Side-chain edits in an antibody Fv against a Gordonia cold shock domain-containing protein

A glutamate in a loop of the target, a cold shock domain-containing protein from Gordonia, sat where both chains of an antibody Fv could reach it. All structures and binding changes were computed rather than measured, with outcomes reflecting how a structure prediction model scored each interface.

Target sequence, possibly one domain of the protein: MPSTVGTVRVWHSEDGWGVLDSEATPGGAWAHFSEVVGDGFRSLTPGQEVEFEYEERAVDEYPYRANNIRGR

Starting design: VH: QITLKESGPTLVKPTQTLTLTCTVSGFPVEFFDINWIRQPPGKALEWLGVIEFDGDKYYNAAFMSRLTITKDNSKNQVVLTMNNMDPVDTATYYCARDLMQQRTYALRYWGQGTLVTVSS VL: DIQMTQSPSSLSASVGDRVTITCKASQDISEFVAWYQQKPGKAPKLLIYDASTLATGVPDRFSGSGYGTDFTFTISSLQPEDIATYFCQQGLEYPLTFGQGTKLEIK

The predicted pose of the binder on its target:
Amino acid sequence: MPSTVGTVRVWHSEDGWGVLDSEATPGGAWAHFSEVVGDGFRSLTPGQEVEFEYEERAVDEYPYRANNIRGR
Amino acid sequence: QITLKESGPTLVKPTQTLTLTCTVSGFPVEFFDINWIRQPPGKALEWLGVIEFDGDKYYNAAFMSRLTITKDNSKNQVVLTMNNMDPVDTATYYCARDLMQQRTYALRYWGQGTLVTVSS
Amino acid sequence: DIQMTQSPSSLSASVGDRVTITCKASQDISEFVAWYQQKPGKAPKLLIYDASTLATGVPDRFSGSGYGTDFTFTISSLQPEDIATYFCQQGLEYPLTFGQGTKLEIK
């Protein structure tokens, strides 16, 4: 699965999901909290730089799905 | 608009199997947890079980011998099956989506509920 | 299973009154209590989670407090539309369990 570096566009903390932006994922990559690598509470912050794997699999209006998301 | 809707209302006879379908809209069921809860007339809510986003299932021990929860992500549906129904199982049945906050299980979005009556 | 004991079972108050409902957990649940409003013939509506966090879209006359085993739900100034039954719920672990409810009536 290809990987890229991007930033967090939005994070919906009550629902546990958000959207990541990168040059490799035009339109956005949908991110579920379970794909955030780490211990404890898994969450992201808008503007945070992230590295993630992606696949072209639409979720709602977002053309990509993010996997194995790591903060930088 | 996030919505959940239970099938029914349903009348079943004692010993028969109840099947309820929760159809969701406004979110993909694949990524969220769906709980089943019931409320006997005039009584407290009783949690029956959950199917979590990853497919893991947890059942209330009081019902687990006769309870099955499954889902079909392509149809945005979650199905409750409850065997060997008895008149005491007469209740309003709800499906609900919880908060995905990782530490708390609060039920944010509820269906309108469906009445299940168990009688001869 | 964690038992939630709610009091009082019923309550009658006037518009503008402060209303307080309590809930006690049979074991330490930290802040993991939710409060619901249920009007006759309707599904419950989440008002508060994590003991004191107001759910989106809920009026600020509703509040909650507590930690551990003792929790309080308050309506600061009762409104006519607040006639309902109110439930607490522990959200720490499965099975999720609910208080028996407090029926609130308006004089």
């Amino acid at each position: 699965m290809p990987s890229t570096v991007g930033t967090v566009r939005v994070w919906h903390s009550e629902d546990g999901w958000g959207v990541l932006d990168s040059e490799a994922t035009p339109g956005g990559a949908w991110a579920h909290f379970s794909e955030v690598v780490g211990d404890g509470f898994r969450s992201l912050t808008p503007g945070q730089e992230v590295e993630f794997e992606y696949e072209e699999r639409a979720v709602d209006e977002y053309p990509y799905r993010a996997n194995n998301i790591r903060g930088r | 608009q996030i919505t959940l809707k239970e099938s029914g209302p349903t009348l079943v006879k004692p010993t028969q199997t109840l099947t309820l379908t929760c159809t969701v809209s406004g979110f993909p069921v694949e990524f969220f947890d769906i709980n089943w809860i019931r409320q006997p007339p005039g009584k407290a809510l009783e949690w029956l079980g959950v199917i979590e986003f990853d497919g893991d299932k947890y059942y209330n021990a009081a019902f687990m011998s006769r309870l099955t929860i499954t889902k079909d992500n392509s149809k945005n549906q979650v199905v409750l099956t409850m065997n060997n129904m008895d008149p005491v199982d007469t209740a309003t049945y709800y499906c609900a989506r919880d908060l995905m906050q990782q530490r708390t299980y609060a039920l944010r979005y509820w269906g309108q509920g469906t009445l299940v009556t168990v009688s001869s | 299973d964690i038992q939630m004991t709610q009091s009082p079972s019923s309550l009658s108050a006037s518009v503008g009154d402060r209303v307080t409902i309590t809930c006690k957990a049979s074991q330490d649940i930290s802040e993991f209590v939710a409060w619901y409003q249920q009007k006759p013939g309707k599904a419950p509506k989440l008002l508060i989670y994590d003991a004191s966090t107001l759910a989106t879209g809920v009026p600020d006359r509703f509040s909650g407090s507590g930690y551990g085993t003792d929790f309080t739900f308050t309506i600061s100034s009762l409104q006519p539309e607040d006639i309902a039954t109110y439930f607490c719920q522990q959200g720490l672990e499965y099975p999720l369990t609910f208080g028996q409810g407090t029926k609130l009536e308006i004089k």

Numbering runs sequentially along each chain. Antibody residues are marked VH or VL, and unmarked residues belong to the target.

That glutamate, Glu14, lay against VH Leu99 and hydrogen-bonded to VL Tyr49, while its neighbour Asp15 formed a salt bridge with VH Arg97. The site also had an aromatic surface, where Trp17, Trp30, His32 and Phe33 met phenylalanines from CDR-H1 and CDR-H2. Each candidate was made from, and compared with, the best design so far, called the template.

The first candidate, VH Gln101→Gly in CDR-H3, ranked higher than the starting design. The glutamine had only brushed Ser13, Glu14 and Phe41, and glycine made little contact itself, but its neighbours shifted. VH Met100 gained a backbone-to-backbone hydrogen bond with Gly16, and VH Gln102 left Phe33, Phe41 and Arg42 to bond with the backbone of Ser13. Glycine's flexibility may have let the loop settle along the target's main chain. This candidate became the template.

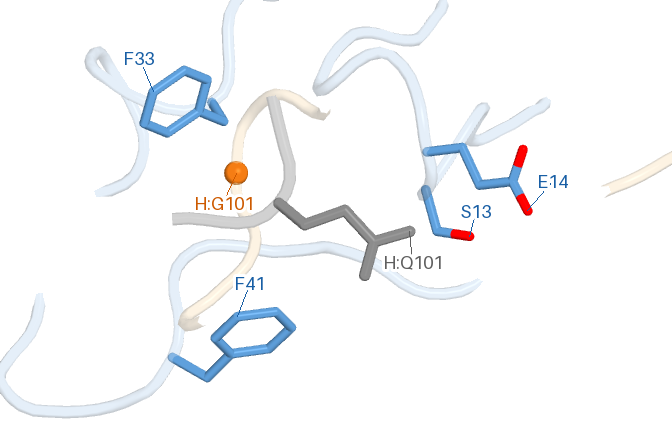
VH Gln101→Gly beside Ser13, Glu14, Phe33 and Phe41, with the old side chain in gray, the new residue in orange and target residues in blue. In every panel, a dashed line is a polar contact in that particular model; only those that persist from model to model count as bonds in the text.

VH Gln102→Leu ranked about level with the template. Leucine could not keep the hydrogen bond to the Ser13 backbone and only grazed Ser13 and Glu14, which suggested that the bond contributed little. The template stayed as it was.

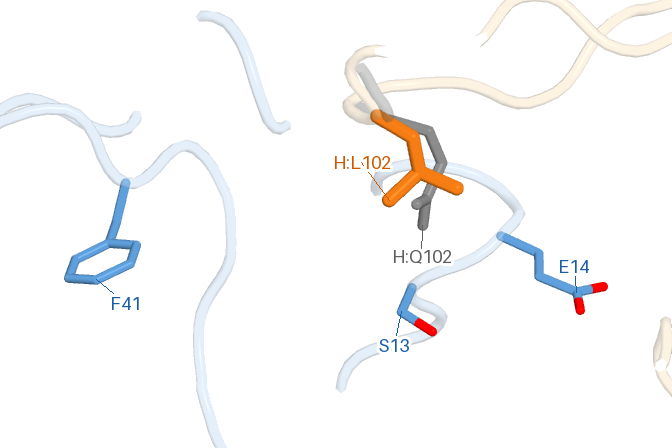
VH Gln102→Leu near target residues Ser13, Glu14 and Phe41.

In CDR-H1, VH Phe31→Glu was predicted to diminish binding greatly. The phenylalanine had nestled among Trp30, His32, Val59 and Arg65, with a backbone hydrogen bond to His32. With glutamate, the complex could not be modelled reliably. A carboxylate was probably a poor substitute for a broad nonpolar ring, even with an arginine nearby.

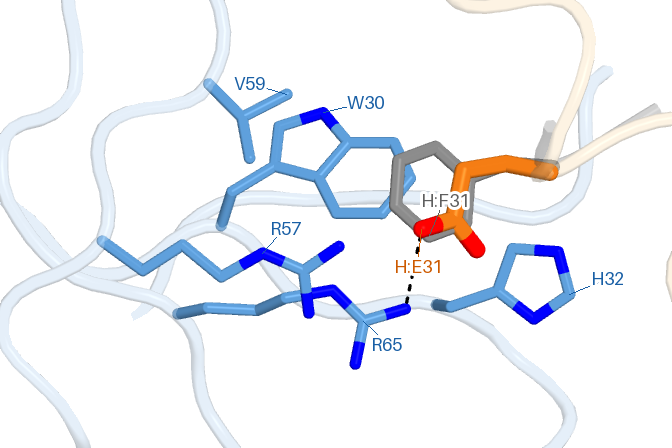
VH Phe31→Glu among target residues Trp30, His32, Arg57, Val59 and Arg65.

The CDR-H3 edit VH Arg108→Gly came out behind in the prediction. In the template, the arginine formed a salt bridge with Glu14, whereas glycine had no lasting contact with the target. Removing a positive partner for the acidic loop was the likely cost.

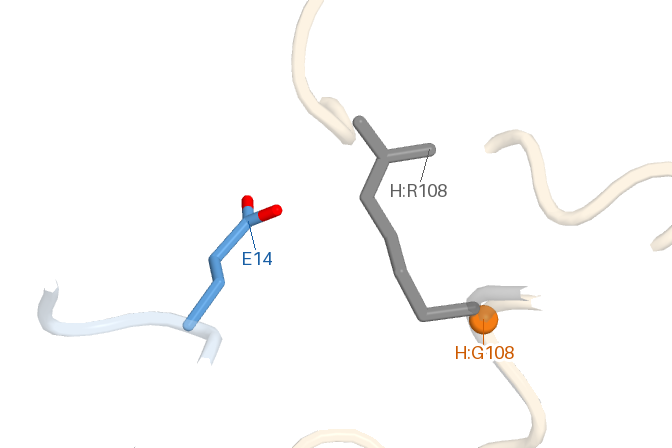
VH Arg108→Gly with the target's Glu14.

With VH Gln102→Met, predicted binding was essentially unchanged. Methionine traded the hydrogen bond to Ser13 for close contact with Ser13, Glu14 and Phe41. The exchange appeared to be an even one, and the template kept its glutamine.

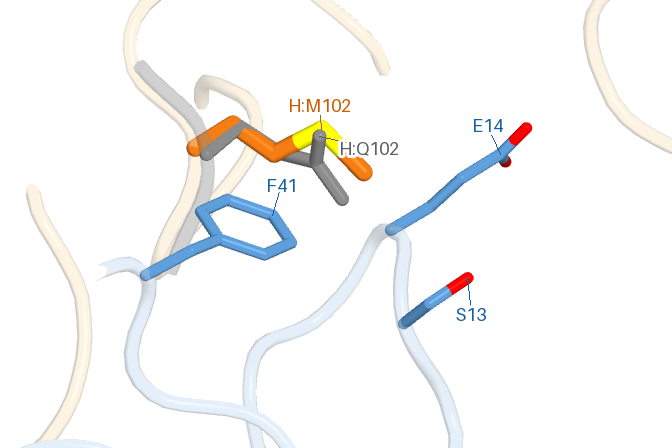
VH Gln102→Met beside target residues Ser13, Glu14 and Phe41.

VH Leu99→Arg, also in CDR-H3, was far inferior by the score. Leucine had rested against Glu14, but arginine only skimmed Ser13, Glu14 and Asp15. Although VH Phe32 and VH Met100 picked up other contacts, VH Met100 lost its backbone bonds to Glu14 and Gly16, and VH Gln102 lost its bond to Ser13. A positive charge near acidic residues apparently could not make up for disturbed backbone pairing.

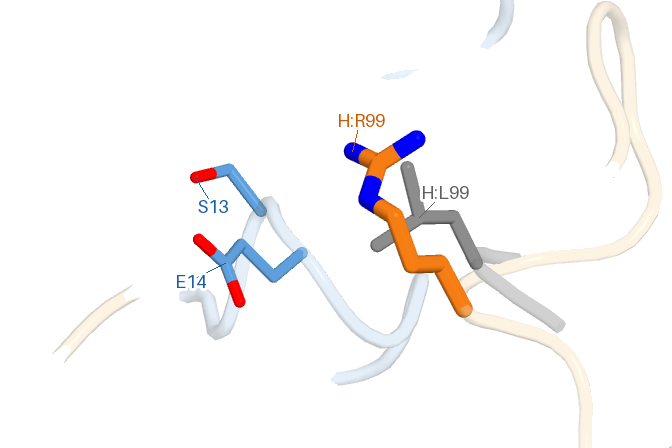
VH Leu99→Arg next to the target's Ser13 and Glu14.

In CDR-L2, VL Ala55→Leu ranked lower. Alanine had scarcely reached Glu14, while leucine pressed against it, and VH Gln102 gained contact with Phe41. These added contacts did not explain the decline.

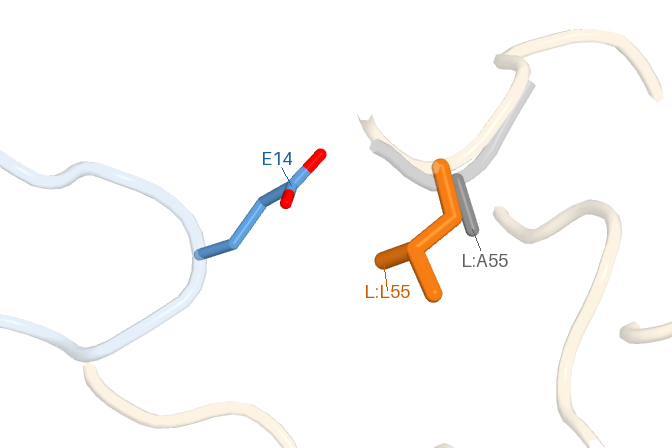
VL Ala55→Leu with the target's Glu14.

The framework edit VL Tyr49→Asn was predicted to weaken binding sharply. Tyrosine had both lain against Glu14 and hydrogen-bonded to it. Asparagine, presumably too short, did neither. The losses also spread to the contact between VH Arg103 and Phe41 and to the backbone hydrogen bond from VL Thr56 to Glu14.

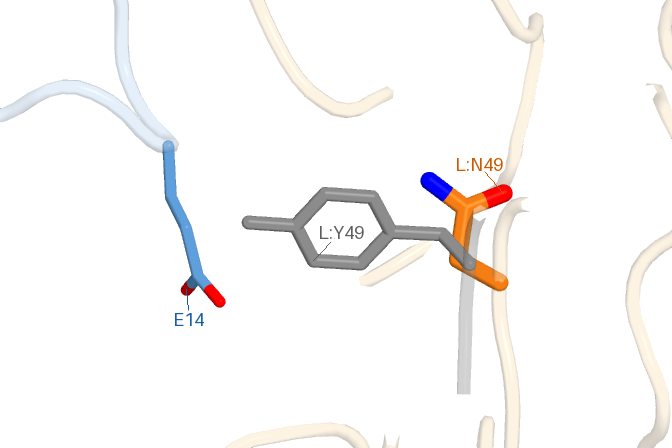
VL Tyr49→Asn near the target's Glu14.

A candidate combining VH Arg97→Leu, VL Tyr49→Phe and VL Leu54→Phe came out far behind in the prediction. No dependable arrangement of the complex emerged. Chemically, the first edit removed the charge that had paired with Asp15, and the second removed the hydroxyl available to Glu14. The third enlarged a CDR-L2 residue that had hardly met Glu14. Lost polar partners were a plausible cause, but no single edit could be blamed.

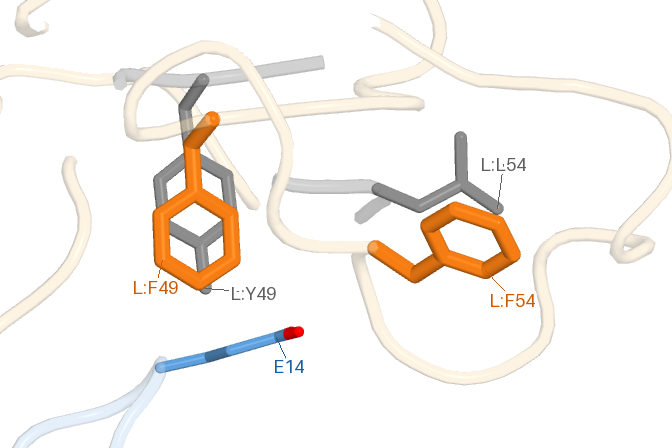
VL Tyr49→Phe and VL Leu54→Phe with the target's Glu14.

VL Tyr49→His was inferior by the score. Histidine preserved a hydrogen bond to Glu14 but lost tyrosine's close fit against it, while VH Gln102 gained contact with Phe41. The decline was milder than with asparagine, suggesting that both the bond and the larger ring mattered.

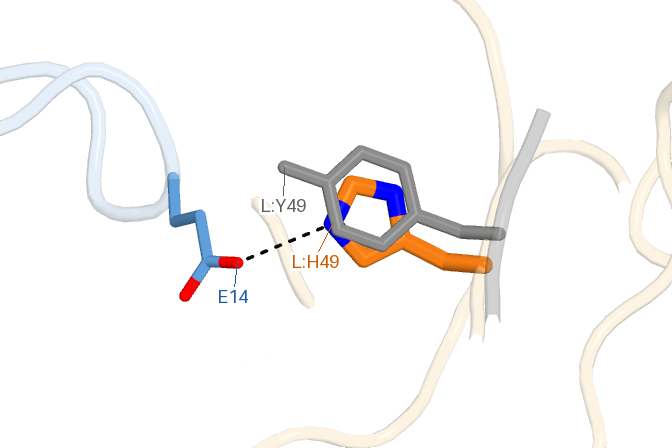
VL Tyr49→His beside the target's Glu14.

Back in CDR-H3, VH Met100→Gln was predicted to boost binding. Like methionine, glutamine paired its backbone with Glu14 and Gly16 and lay against Asp15 and Phe33. An amide of similar length might have suited this partly polar spot, but the unchanged contacts did not account for the gain. This candidate became the template, carrying VH Gln100 and VH Gly101.

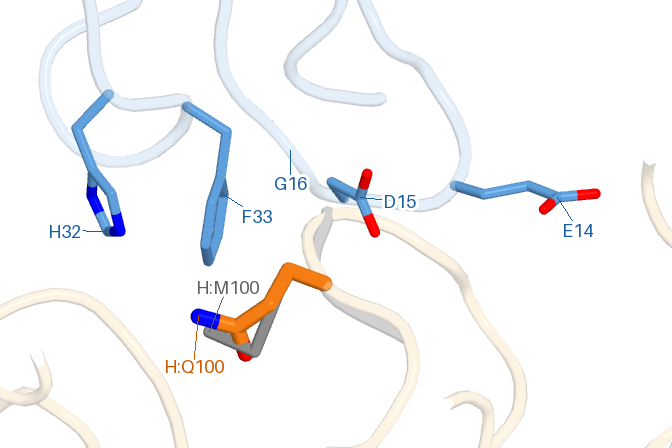
VH Met100→Gln among target residues Glu14, Asp15, Gly16, His32 and Phe33.

Together, VH Pro28→Tyr, VH Gln100→Met and VH Gln102→Leu roughly tied with the template by the score. In CDR-H1, proline had only skirted Val59 and Asp60, whereas tyrosine leaned on Val59 and hydrogen-bonded to Asp60. VH Met100 kept the glutamine's contacts, and VH Leu102 exchanged the Ser13 bond for contact with Phe41. Gains and losses may have cancelled, and the combination was not carried forward.

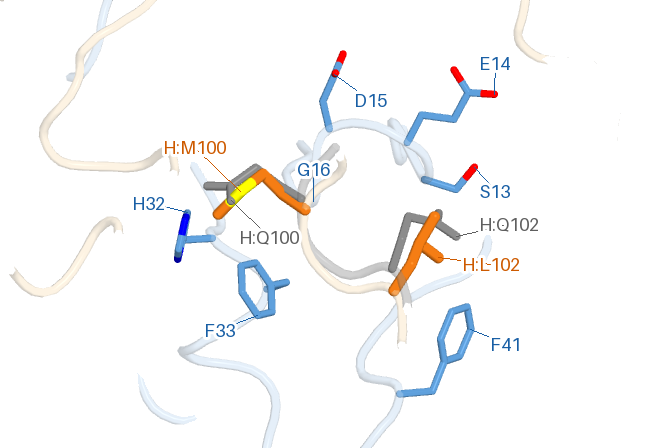
VH Gln100→Met and VH Gln102→Leu with the target's Ser13 to Gly16, His32, Phe33 and Phe41.

VH Gln102→Leu alone, now on the template containing VH Gln100, ranked about the same. Leucine gave up the Ser13 bond and settled against Phe41. Polar and nonpolar contacts seemed interchangeable here, and the template was retained.

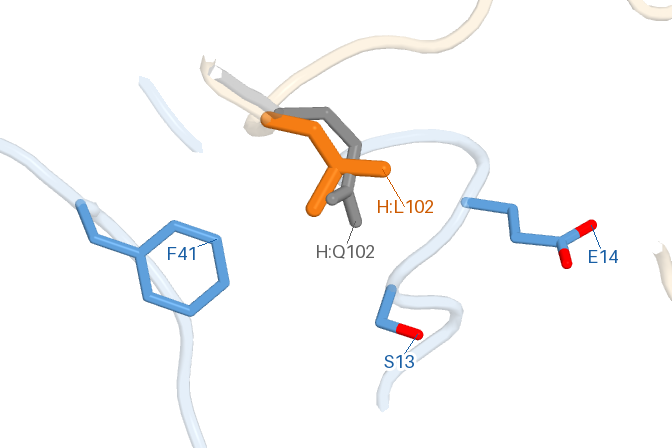
VH Gln102→Leu alongside target residues Ser13, Glu14 and Phe41.

The combination of VH Leu99→Asn, VH Gln100→Asn and VL Thr56→Tyr ranked much lower. VH Asn99 still lay against Glu14. The shorter VH Asn100 kept its hold on Glu14 and Asp15 but lost Gly16 and Phe33, turning to Ser13 and Phe41. In CDR-L2, VL Tyr56 forfeited threonine's hydrogen bonds to Glu14. VH Gln102 also returned to its starting contacts, and VH Phe53 parted from Phe33. The interface appeared to have slipped, although the edits' separate effects could not be resolved.

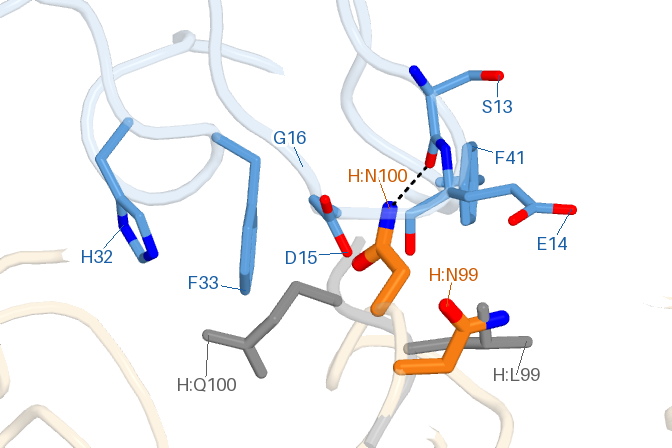
VH Gln100→Asn and VH Leu99→Asn with the target's Ser13 to Gly16, His32, Phe33 and Phe41.

VH Phe31→Val was predicted to weaken binding severely. As with glutamate, the antibody could no longer be placed on the target with confidence. Nonpolar character alone therefore seemed insufficient, and spanning Trp30, His32, Val59 and Arg65 probably required the ring's size and flat shape.

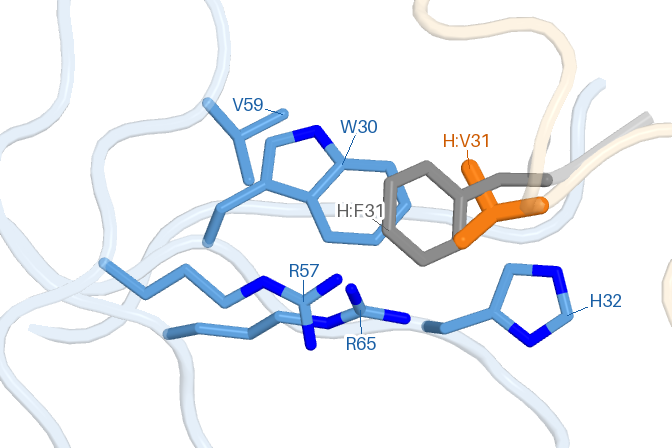
VH Phe31→Val among target residues Trp30, His32, Arg57, Val59 and Arg65.

A candidate with VH Pro28→Tyr, VH Asp98→Ser and VH Gln100→Met came out ahead in the prediction. VH Tyr28 again engaged Val59 and Asp60, VH Met100 preserved the backbone pairing, and VH Gln102 added contact with Phe41. Neither aspartate nor serine at VH position 98, in CDR-H3, touched the target consistently. Removing a negative charge may have helped the approach to the acidic loop, but that edit was never tested alone, so the credit belonged to the combination. It became the template.

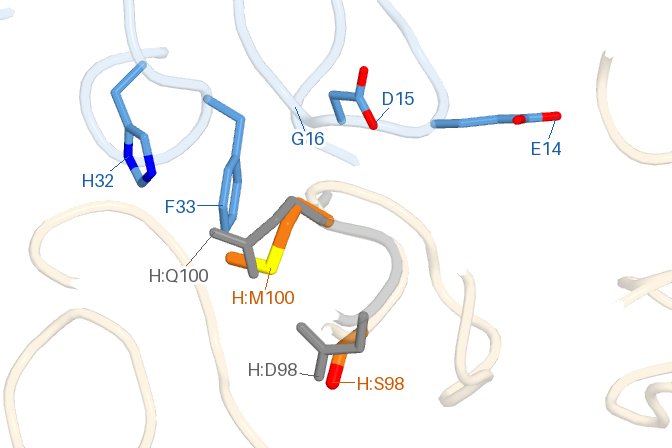
VH Gln100→Met and VH Asp98→Ser near target residues Glu14, Asp15, Gly16, His32 and Phe33.

The CDR-H3 edits VH Met100→Gln, VH Gln102→Ser and VH Arg103→Glu were jointly predicted to diminish binding. VH Gln100 lost the Gly16 bond and gained one to the Asp15 backbone, while VH Gly101 paired with the backbone of Glu14. VH Ser102 lost the Ser13 bond and hardly reached Phe41, whereas VH Glu103 stayed against Phe41 as arginine had. Altered pairing, the shorter serine or the added negative charge could each have contributed. The template was unchanged.

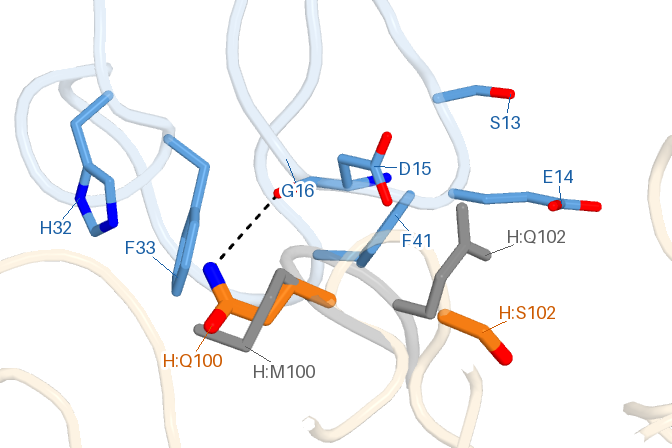
VH Met100→Gln and VH Gln102→Ser with the target's Ser13 to Gly16, His32, Phe33 and Phe41.

The best design overall carried VH Pro28→Tyr, VH Asp98→Ser and VH Gln101→Gly, with the original VH Met100 restored. It was far superior to the starting design by the score, and its interface was predicted with confidence.

Final design: VH: QITLKESGPTLVKPTQTLTLTCTVSGFYVEFFDINWIRQPPGKALEWLGVIEFDGDKYYNAAFMSRLTITKDNSKNQVVLTMNNMDPVDTATYYCARSLMGQRTYALRYWGQGTLVTVSS VL: DIQMTQSPSSLSASVGDRVTITCKASQDISEFVAWYQQKPGKAPKLLIYDASTLATGVPDRFSGSGYGTDFTFTISSLQPEDIATYFCQQGLEYPLTFGQGTKLEIK

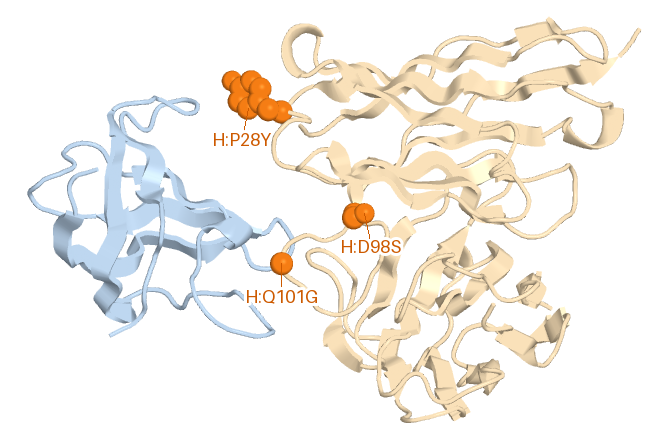
The whole final complex, with the target in pale blue, the antibody in pale orange and side chains that differ from the start as orange spheres.

Against this target, the predictions favored a binder that engaged both the aromatic surface and the acidic loop. On the aromatic side, they favored a large ring at VH position 31, supported by VH Phe32 against Trp17 and VH Phe53 against His32, Phe33 and Ser34. VH Tyr28 extended the interface to Val59 and Asp60, though its own benefit was not isolated. Around the acidic loop, they favored VH Arg108, VL Tyr49 and VH Leu99 at Glu14, accompanied by hydrogen bonds from VL Thr56 and the salt bridge from VH Arg97 to Asp15.

Within CDR-H3, the predictions favored glycine at VH position 101 and methionine or glutamine at VH position 100, with the backbone paired to Glu14 and Gly16. VH position 102 accepted glutamine, leucine or methionine about equally. The edits to avoid, by these predictions, were those that put a small or acidic residue in place of VH Phe31, stripped partners from the acidic loop, enlarged VL Ala55 to leucine, or introduced arginine at VH position 99 at the expense of the backbone pairing.